# Varying a nanobody against a helix-turn-helix protein

The target is a helix-turn-helix domain-containing protein, or possibly one domain of it. The site spans helices and neighbouring loops, and the binder is a nanobody, a single antibody domain with three variable loops (CDR1 to CDR3).

Target sequence: MPALVTAQDAAHYTGRPVGTIWRWASEGRITRYGTGRNVRYDVMEMTPRTFDEWTGEVVPGEPPPLPERAPRAA

Starting nanobody: QLQLVESGGGLVQPGGSLRLSCEASGFIVSNYIMAWYRQAPGKQRELVAFILNFGLTVYADSVKGRFTISRDNAKNTVYLQMNSLRPEDTAIYYCAKVITGFNRGAYHYWGKGTPVTVSS

This is the structural model for those sequences.
Amino acid sequence: MPALVTAQDAAHYTGRPVGTIWRWASEGRITRYGTGRNVRYDVMEMTPRTFDEWTGEVVPGEPPPLPERAPRAA
Amino acid sequence: QLQLVESGGGLVQPGGSLRLSCEASGFIVSNYIMAWYRQAPGKQRELVAFILNFGLTVYADSVKGRFTISRDNAKNTVYLQMNSLRPEDTAIYYCAKVITGFNRGAYHYWGKGTPVTVSS
Repeated sequence: MPALVTAQDAAHYTGRPVGTIWRWASEGRITRYGTGRNVRYDVMEMTPRTFDEWTGEVVPGEPPPLPERAPRAA
Repeated sequence: QLQLVESGGGLVQPGGSLRLSCEASGFIVSNYIMAWYRQAPGKQRELVAFILNFGLTVYADSVKGRFTISRDNAKNTVYLQMNSLRPEDTAIYYCAKVITGFNRGAYHYWGKGTPVTVSS
């Protein structure tokens, strides 16, 4: 079952700007569900931000990998 | 050492309530998706509820309005309040730490489970 959230919620989850969520979707790194203002994203595909209590540092989640591509000529 | 210990399961009549607890050690629950799953005999394990690192909750349709996931960050504990219980809620309930973004999917670290029986 996907954990479908808005782009803003995904940004909060990962510690990334919302524009980064949109870029990940356009690059095929994450799945876009729905259209228009109903669009949602599955946080199961994304790495959350972490907090290092020792250093006080917030570490954003790593970008999801680019999708596999079929072999092709340049 | 990472550990999840569920408690609070038991036998209850239809319409009754139970509160399950999941005490975590070795990590901070508010940094991860925490979830409750359940598995009835002869069925696959199914998701019941998520709570995201910033507190957003998501529920399976079958439990919406009856179950509430929550957490107490000071106790590093996740709860499942189960109200209006039905016989079809009978299952072993598992707490899980969910590691998302693993090869475009998720990895689960499971607790031992706590059994819930709803029987008249």

Residues are numbered sequentially along each chain, not by an antibody scheme. At the start, CDR1 and CDR2 meet around target Y13, while much of CDR3 gathers around target M44. All structures and outcomes here are computed predictions, and none comes from an experiment. Each step makes one or more replacements in the current lead, the best nanobody so far, and is compared with it.

Step 1. F54H and L56G, both in CDR2, are predicted to be tolerated, and the start remains the current lead. The phenylalanine lies against target D9, H12 and Y13; histidine lets go of Y13 but adds a hydrogen bond to D9. Glycine gives up leucine's contact with target V5 and D9. The new polar bond may offset the lost packing.

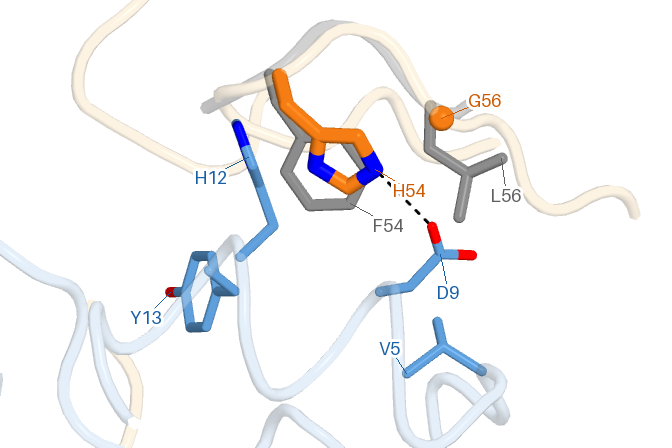
F54H and L56G near target V5, D9, H12 and Y13, with old side chains gray, new ones orange and target residues blue. Here and below, any dashes link polar atoms that lie close in one sampled model; a bond that most other predictions lack is treated as absent in the text.

Step 2. T100S in CDR3 makes little predicted difference and is not kept. Serine preserves threonine's hydrogen bonds to target Y13 and the M46 backbone and still touches M44, but loses V43. Binder I33 also picks up target M44. The hydroxyl that both residues share probably matters more than threonine's methyl group.

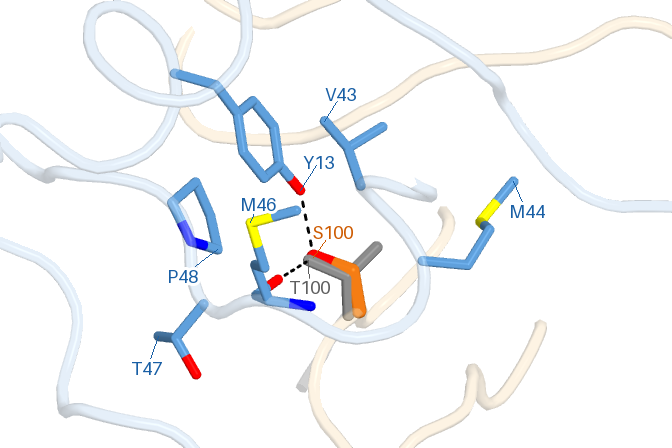
T100S with target Y13, V43, M44 and M46.

Step 3. F50M in CDR2 is predicted to be neutral, so the current lead stands. The ring touches target A3 and M44, whereas methionine reaches only M44. The nanobody shifts, and its framework residue L47 leaves target M1. This patch seems able to accommodate another hydrophobic shape.

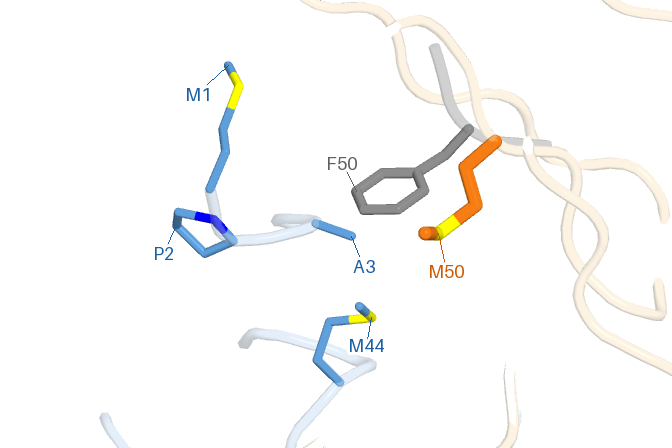
F50M beside target M1, P2, A3 and M44.

Step 4. With R104N in CDR3, the prediction is about level, and arginine stays. Asparagine loses the hydrogen bond to the target's G28 backbone and the contact with P65, and binder T100 stops resting on target V43. These contacts appear to contribute little in the starting design.

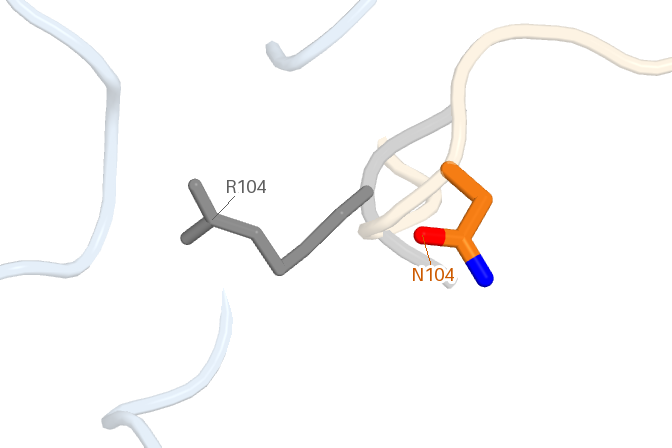
R104N, with the old binder laid onto the new pose and no target residue near enough to draw.

Step 5. I28Y in CDR1 and G105K in CDR3 bring a predicted gain, and both enter the current lead. Isoleucine only grazes target E53, but tyrosine lies against it and forms a hydrogen bond, as suits a long side chain tipped with a hydroxyl. Binder position 105 just brushes target M44 before and after. The contacts point to the tyrosine, though neither replacement is tested alone.

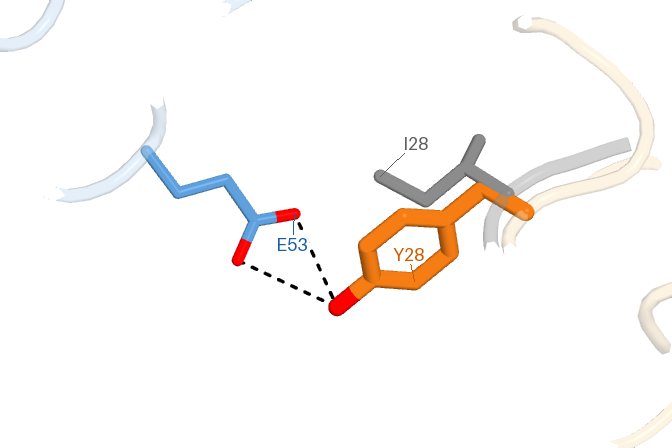
I28Y next to target E53.

Step 6. L56V in CDR2 and A106M in CDR3 give a large predicted loss and are dropped. In the current lead, the leucine covers target V5 and D9, and the alanine sits against target M44. The variant cannot be placed reliably, so its contacts are unknown. Methionine may be too long for the alanine's space, but this step alone cannot assign the blame.

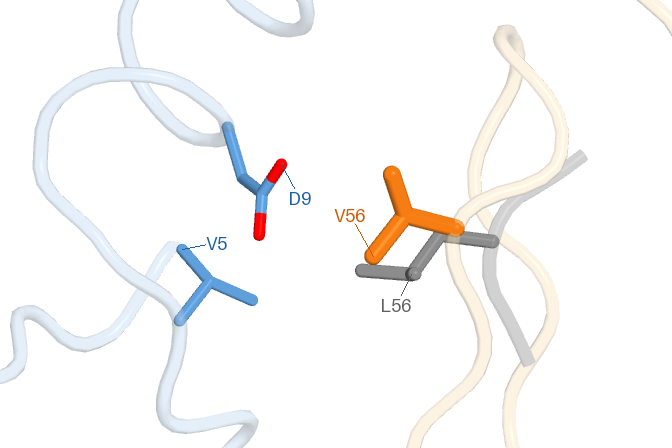
L56V with target V5 and D9.

Step 7. I33T, N53L and A106G, one in each CDR, are predicted to be damaging and are not kept. Threonine hardly reaches target Y13, where isoleucine rests. Leucine lacks the amide that bonds to the Y13 backbone and meets target P48 instead, while glycine loses target M44. As the nanobody shifts, its V58 finds target A3, but CDR3 loses its T100 bond to target M46 and its R104 contact with target P65. The cost may be shared among these changes.

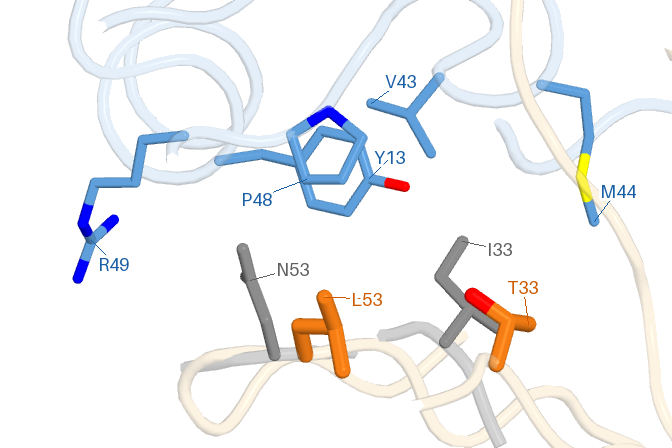
N53L and I33T among target Y13, V43, M44, P48 and R49.

Step 8. L56V by itself is predicted to be tolerated, leaving the current lead unchanged. The shorter valine keeps target D9 and gives up V5. This points to A106M as the source of the loss in step 6, and suggests little spare room beside target M44.

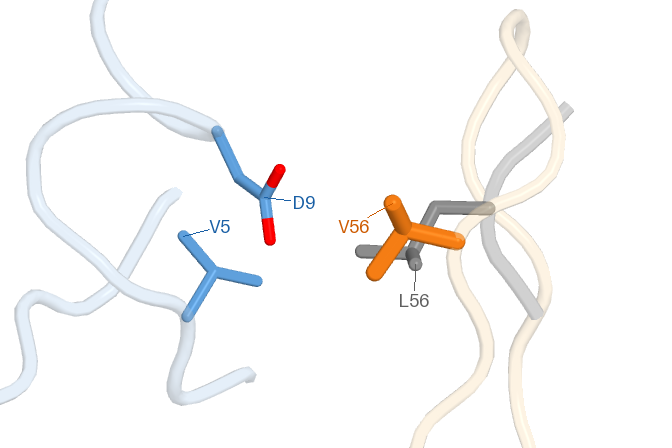
L56V beside target V5 and D9.

Step 9. F50R in CDR2 is predicted to be advantageous and is carried forward. Where phenylalanine leans on target A3, arginine hydrogen-bonds to the backbone of target M1 and P2. Binder N31 gains contact with target T50 and a bond to the F51 backbone, and binder N53 bonds to the target's R49 backbone, although binder L56 slips off target V5. Arginine is well suited to reaching backbone carbonyls, but the benefit may also come from these more distant changes.

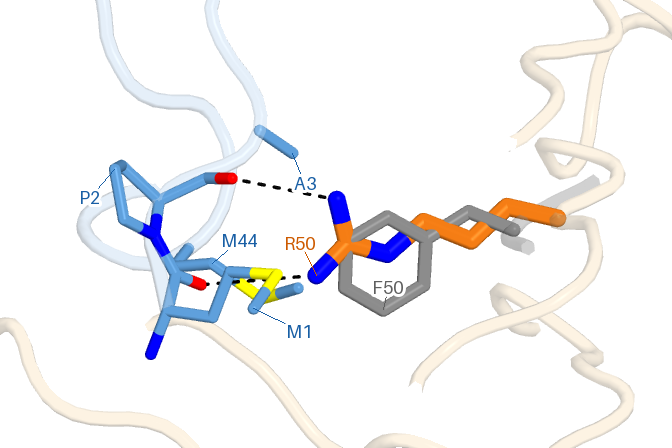
F50R near target M1, P2, A3 and M44.

Step 10. N31Q, N53S and G101A, spread across the CDRs, produce a large predicted loss and are discarded. All the original residues bond to target backbone: N31 to F51, N53 to Y13 and R49, and G101, through its own backbone, to M44. No dependable arrangement emerges for the variant. Such bonds need precise spacing, which changed side-chain lengths or an added methyl could upset.

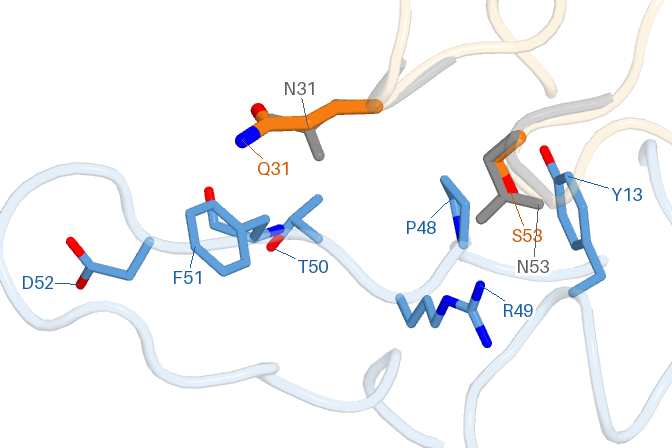
N31Q and N53S laid onto the earlier design's pose, near target Y13, R49, T50 and F51.

Step 11. N53S and L56V in CDR2, with K105G in CDR3, are predicted to be very damaging, so the current lead holds. The variant's position on the target is uncertain. Binder L56 and K105 only skim the target beforehand, whereas N53 bonds to the backbone of target Y13 and R49. Serine may be too short to do that, although removing the lysine could also matter.

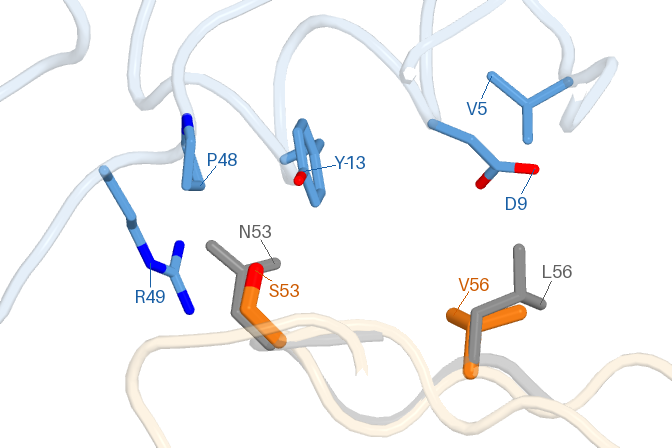
N53S and L56V on the earlier design's pose, with target V5, D9, Y13 and R49.

Step 12. For R50K and L56I in CDR2 plus V98W in CDR3, the result is a large predicted loss, and none is kept. Without a trustworthy placement, only the old contacts offer clues. Lysine may not reproduce arginine's bonds to target M1 and P2, and tryptophan may crowd target M44, where valine fits. The leucine makes only marginal contact to begin with.

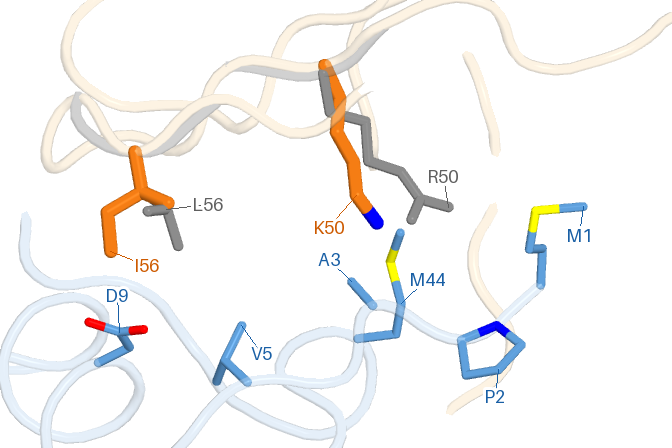
R50K and L56I overlaid on the earlier design's pose, by target M1, P2, V5 and D9.

Step 13. I33Q in CDR1 and F54S in CDR2 are predicted to be highly damaging and are set aside. Both original side chains press against target Y13, and the phenylalanine also covers D9 and H12. The variant has no reliable pose. Making both residues polar probably strips the hydrophobic cover from this helix.

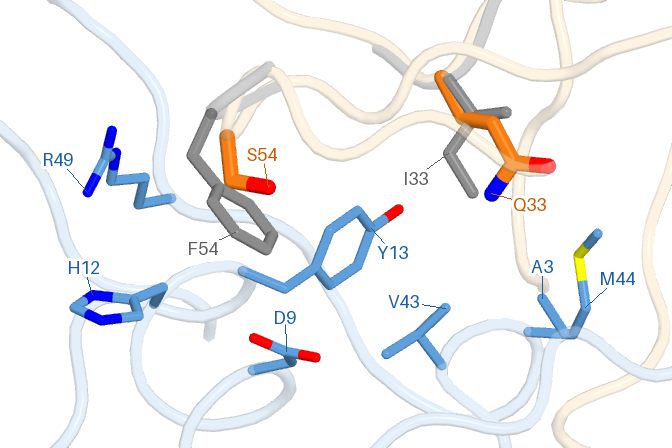
F54S and I33Q on the earlier design's pose, facing target D9, H12, Y13 and V43.

Step 14. R104I in CDR3 gives a predicted loss, and arginine is retained. In the current lead it forms a salt bridge with target E45, bonds to target T31 and the G28 and R29 backbone, and lies against P65. Isoleucine merely grazes target M44. Binder F102 gains a backbone bond to target E45 and contact with P64 and P65, apparently too little to compensate. Arginine is more engaged here than in step 4, which may explain why replacing it now costs more.

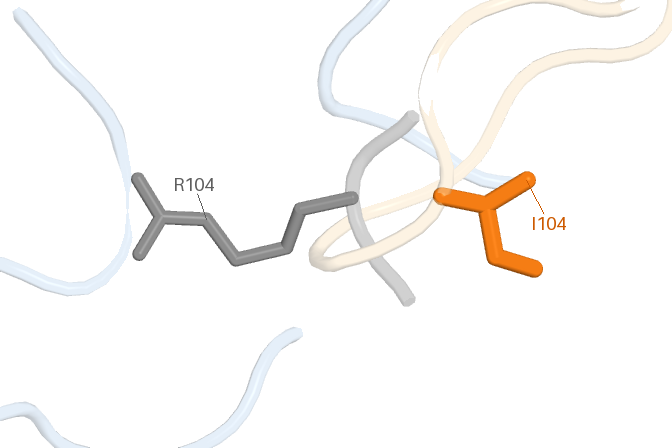
R104I, with the old binder laid onto the new pose and no target residue within drawing range.

Step 15. L56S in CDR2 with T100Y and R104L in CDR3 leads to a steep predicted loss, and the current lead stays. The new contacts cannot be read with confidence. Tyrosine is probably too bulky for threonine's place among target Y13, M44 and M46, and leucine cannot form arginine's salt bridge with target E45. The individual effects are not separated.

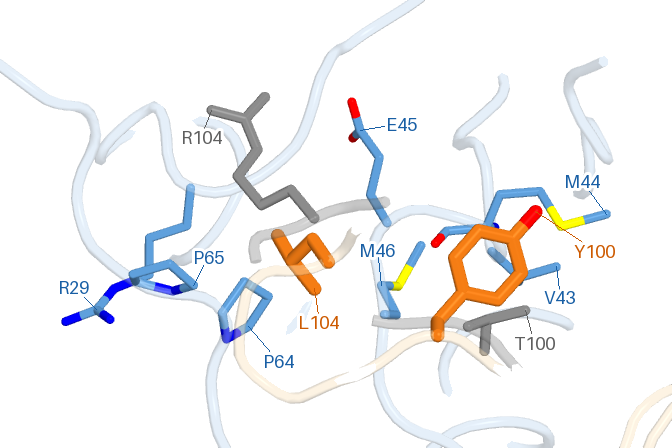
T100Y and R104L laid onto the earlier design's pose, with target R29, M44, E45, M46 and P65.

Step 16. R50F and L56V in CDR2, together with A106G in CDR3, are predicted to be strongly damaging and are not adopted. Phenylalanine trades the bonds to target M1 and P2 for contact with A3, valine meets target D9, and glycine all but loses target M44. Binder N31 and N53 lose their bonds to target F51 and R49, and binder L52 leaves target Y13. Weakening several parts of the interface at once may account for the drop.

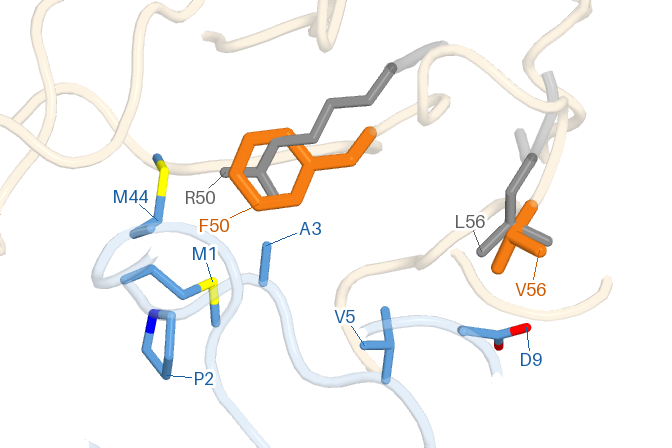
R50F and L56V near target M1, P2, A3, V5 and D9.

Step 17. R50G in CDR2 with T100D and G101K in CDR3 brings a large predicted loss, leaving the current lead in place. No convincing complex is modelled. Glycine removes the side chain that bonds to target M1 and P2. The other replacements put charges where the loop hugs target M44 and M46, which is plausibly costly in such close quarters.

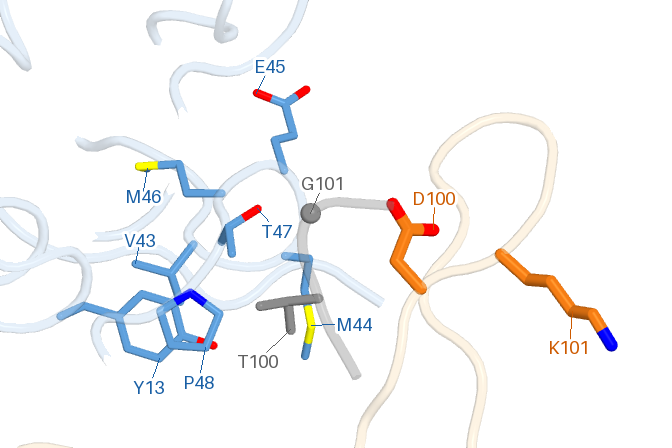
T100D and G101K on the earlier design's pose, beside target Y13, M44, E45 and M46.

Step 18. I33E, N53S and T100S, one per CDR, are predicted to be severely damaging and go no further. All the original residues contact target Y13, and the variant cannot be positioned with any certainty. Since T100S is tolerated in the starting design, suspicion falls on putting a charge in isoleucine's hydrophobic spot, shortening the asparagine, or both.

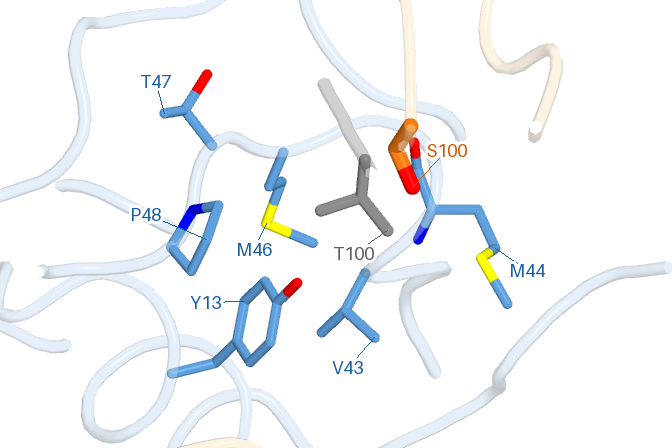
T100S overlaid on the earlier design's pose, with target Y13, V43, M44 and M46.

Step 19. R50F, L56V and V58S, all in CDR2, yield a predicted gain, and this variant becomes the current lead. Phenylalanine exchanges arginine's backbone bonds for packing on target A3 and V5, and valine settles against target D9. Serine brushes target L4, where the old valine has no lasting contact. Binder I33 and T100 gain target V43, while binder N31 and L52 lose their contacts. Step 16 shares R50F and L56V, so the contrast comes from adding S58, keeping A106, or both. Serine's faint contact does not explain the gain.

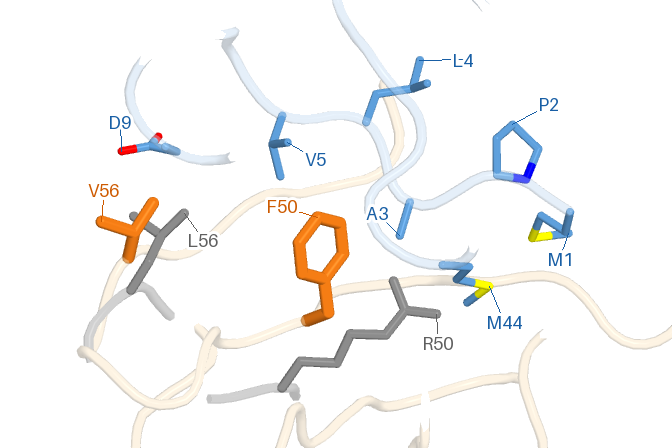
R50F and L56V with target M1, P2, A3, L4, V5 and D9.

The best design overall is the one from step 19, a large predicted gain over the start, with an interface modelled at moderate confidence. It carries I28Y, L56V, V58S and G105K, and position 50 is back to phenylalanine.

Final nanobody: QLQLVESGGGLVQPGGSLRLSCEASGFYVSNYIMAWYRQAPGKQRELVAFILNFGVTSYADSVKGRFTISRDNAKNTVYLQMNSLRPEDTAIYYCAKVITGFNRKAYHYWGKGTPVTVSS

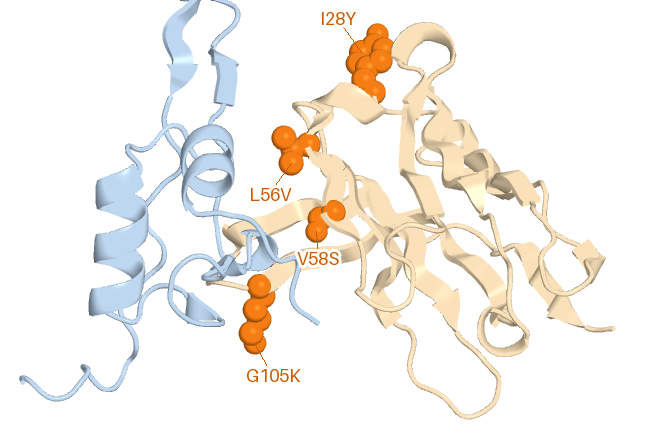
The whole final complex, with the target pale blue, the binder pale orange and side chains that differ from the start as orange spheres.

The predictions favor a binder that fits closely around target Y13 and M44. On the Y13 side, that means hydrophobic I33, aromatic F54 and asparagine at binder position 53, although the evidence for each comes from combined replacements, and histidine can stand in at 54. On the M44 side, it means a small hydroxyl-bearing residue at binder position 100, glycine at 101 for backbone pairing, and alanine at 106. Arginine at 104 is favored once it can reach target E45.

Toward the target's N-terminus, the predictions allow more freedom. Binder position 50 can pack through phenylalanine or hydrogen-bond through arginine, depending on its neighbours, and position 56 accepts smaller side chains. Y28 with K105, and S58 with F50 and V56, are favored as groups, even though Y28, K105 and S58 make no firm contact in the final model.

The predictions argue against bulk at binder position 106 and against trading an engaged R104 for a hydrophobic residue. With less certainty about each individual position, they also disfavor polar residues at 33, serine or leucine at 53, glycine at 106, and large or charged side chains at 98, 100 and 101, where CDR3 lies against target M44.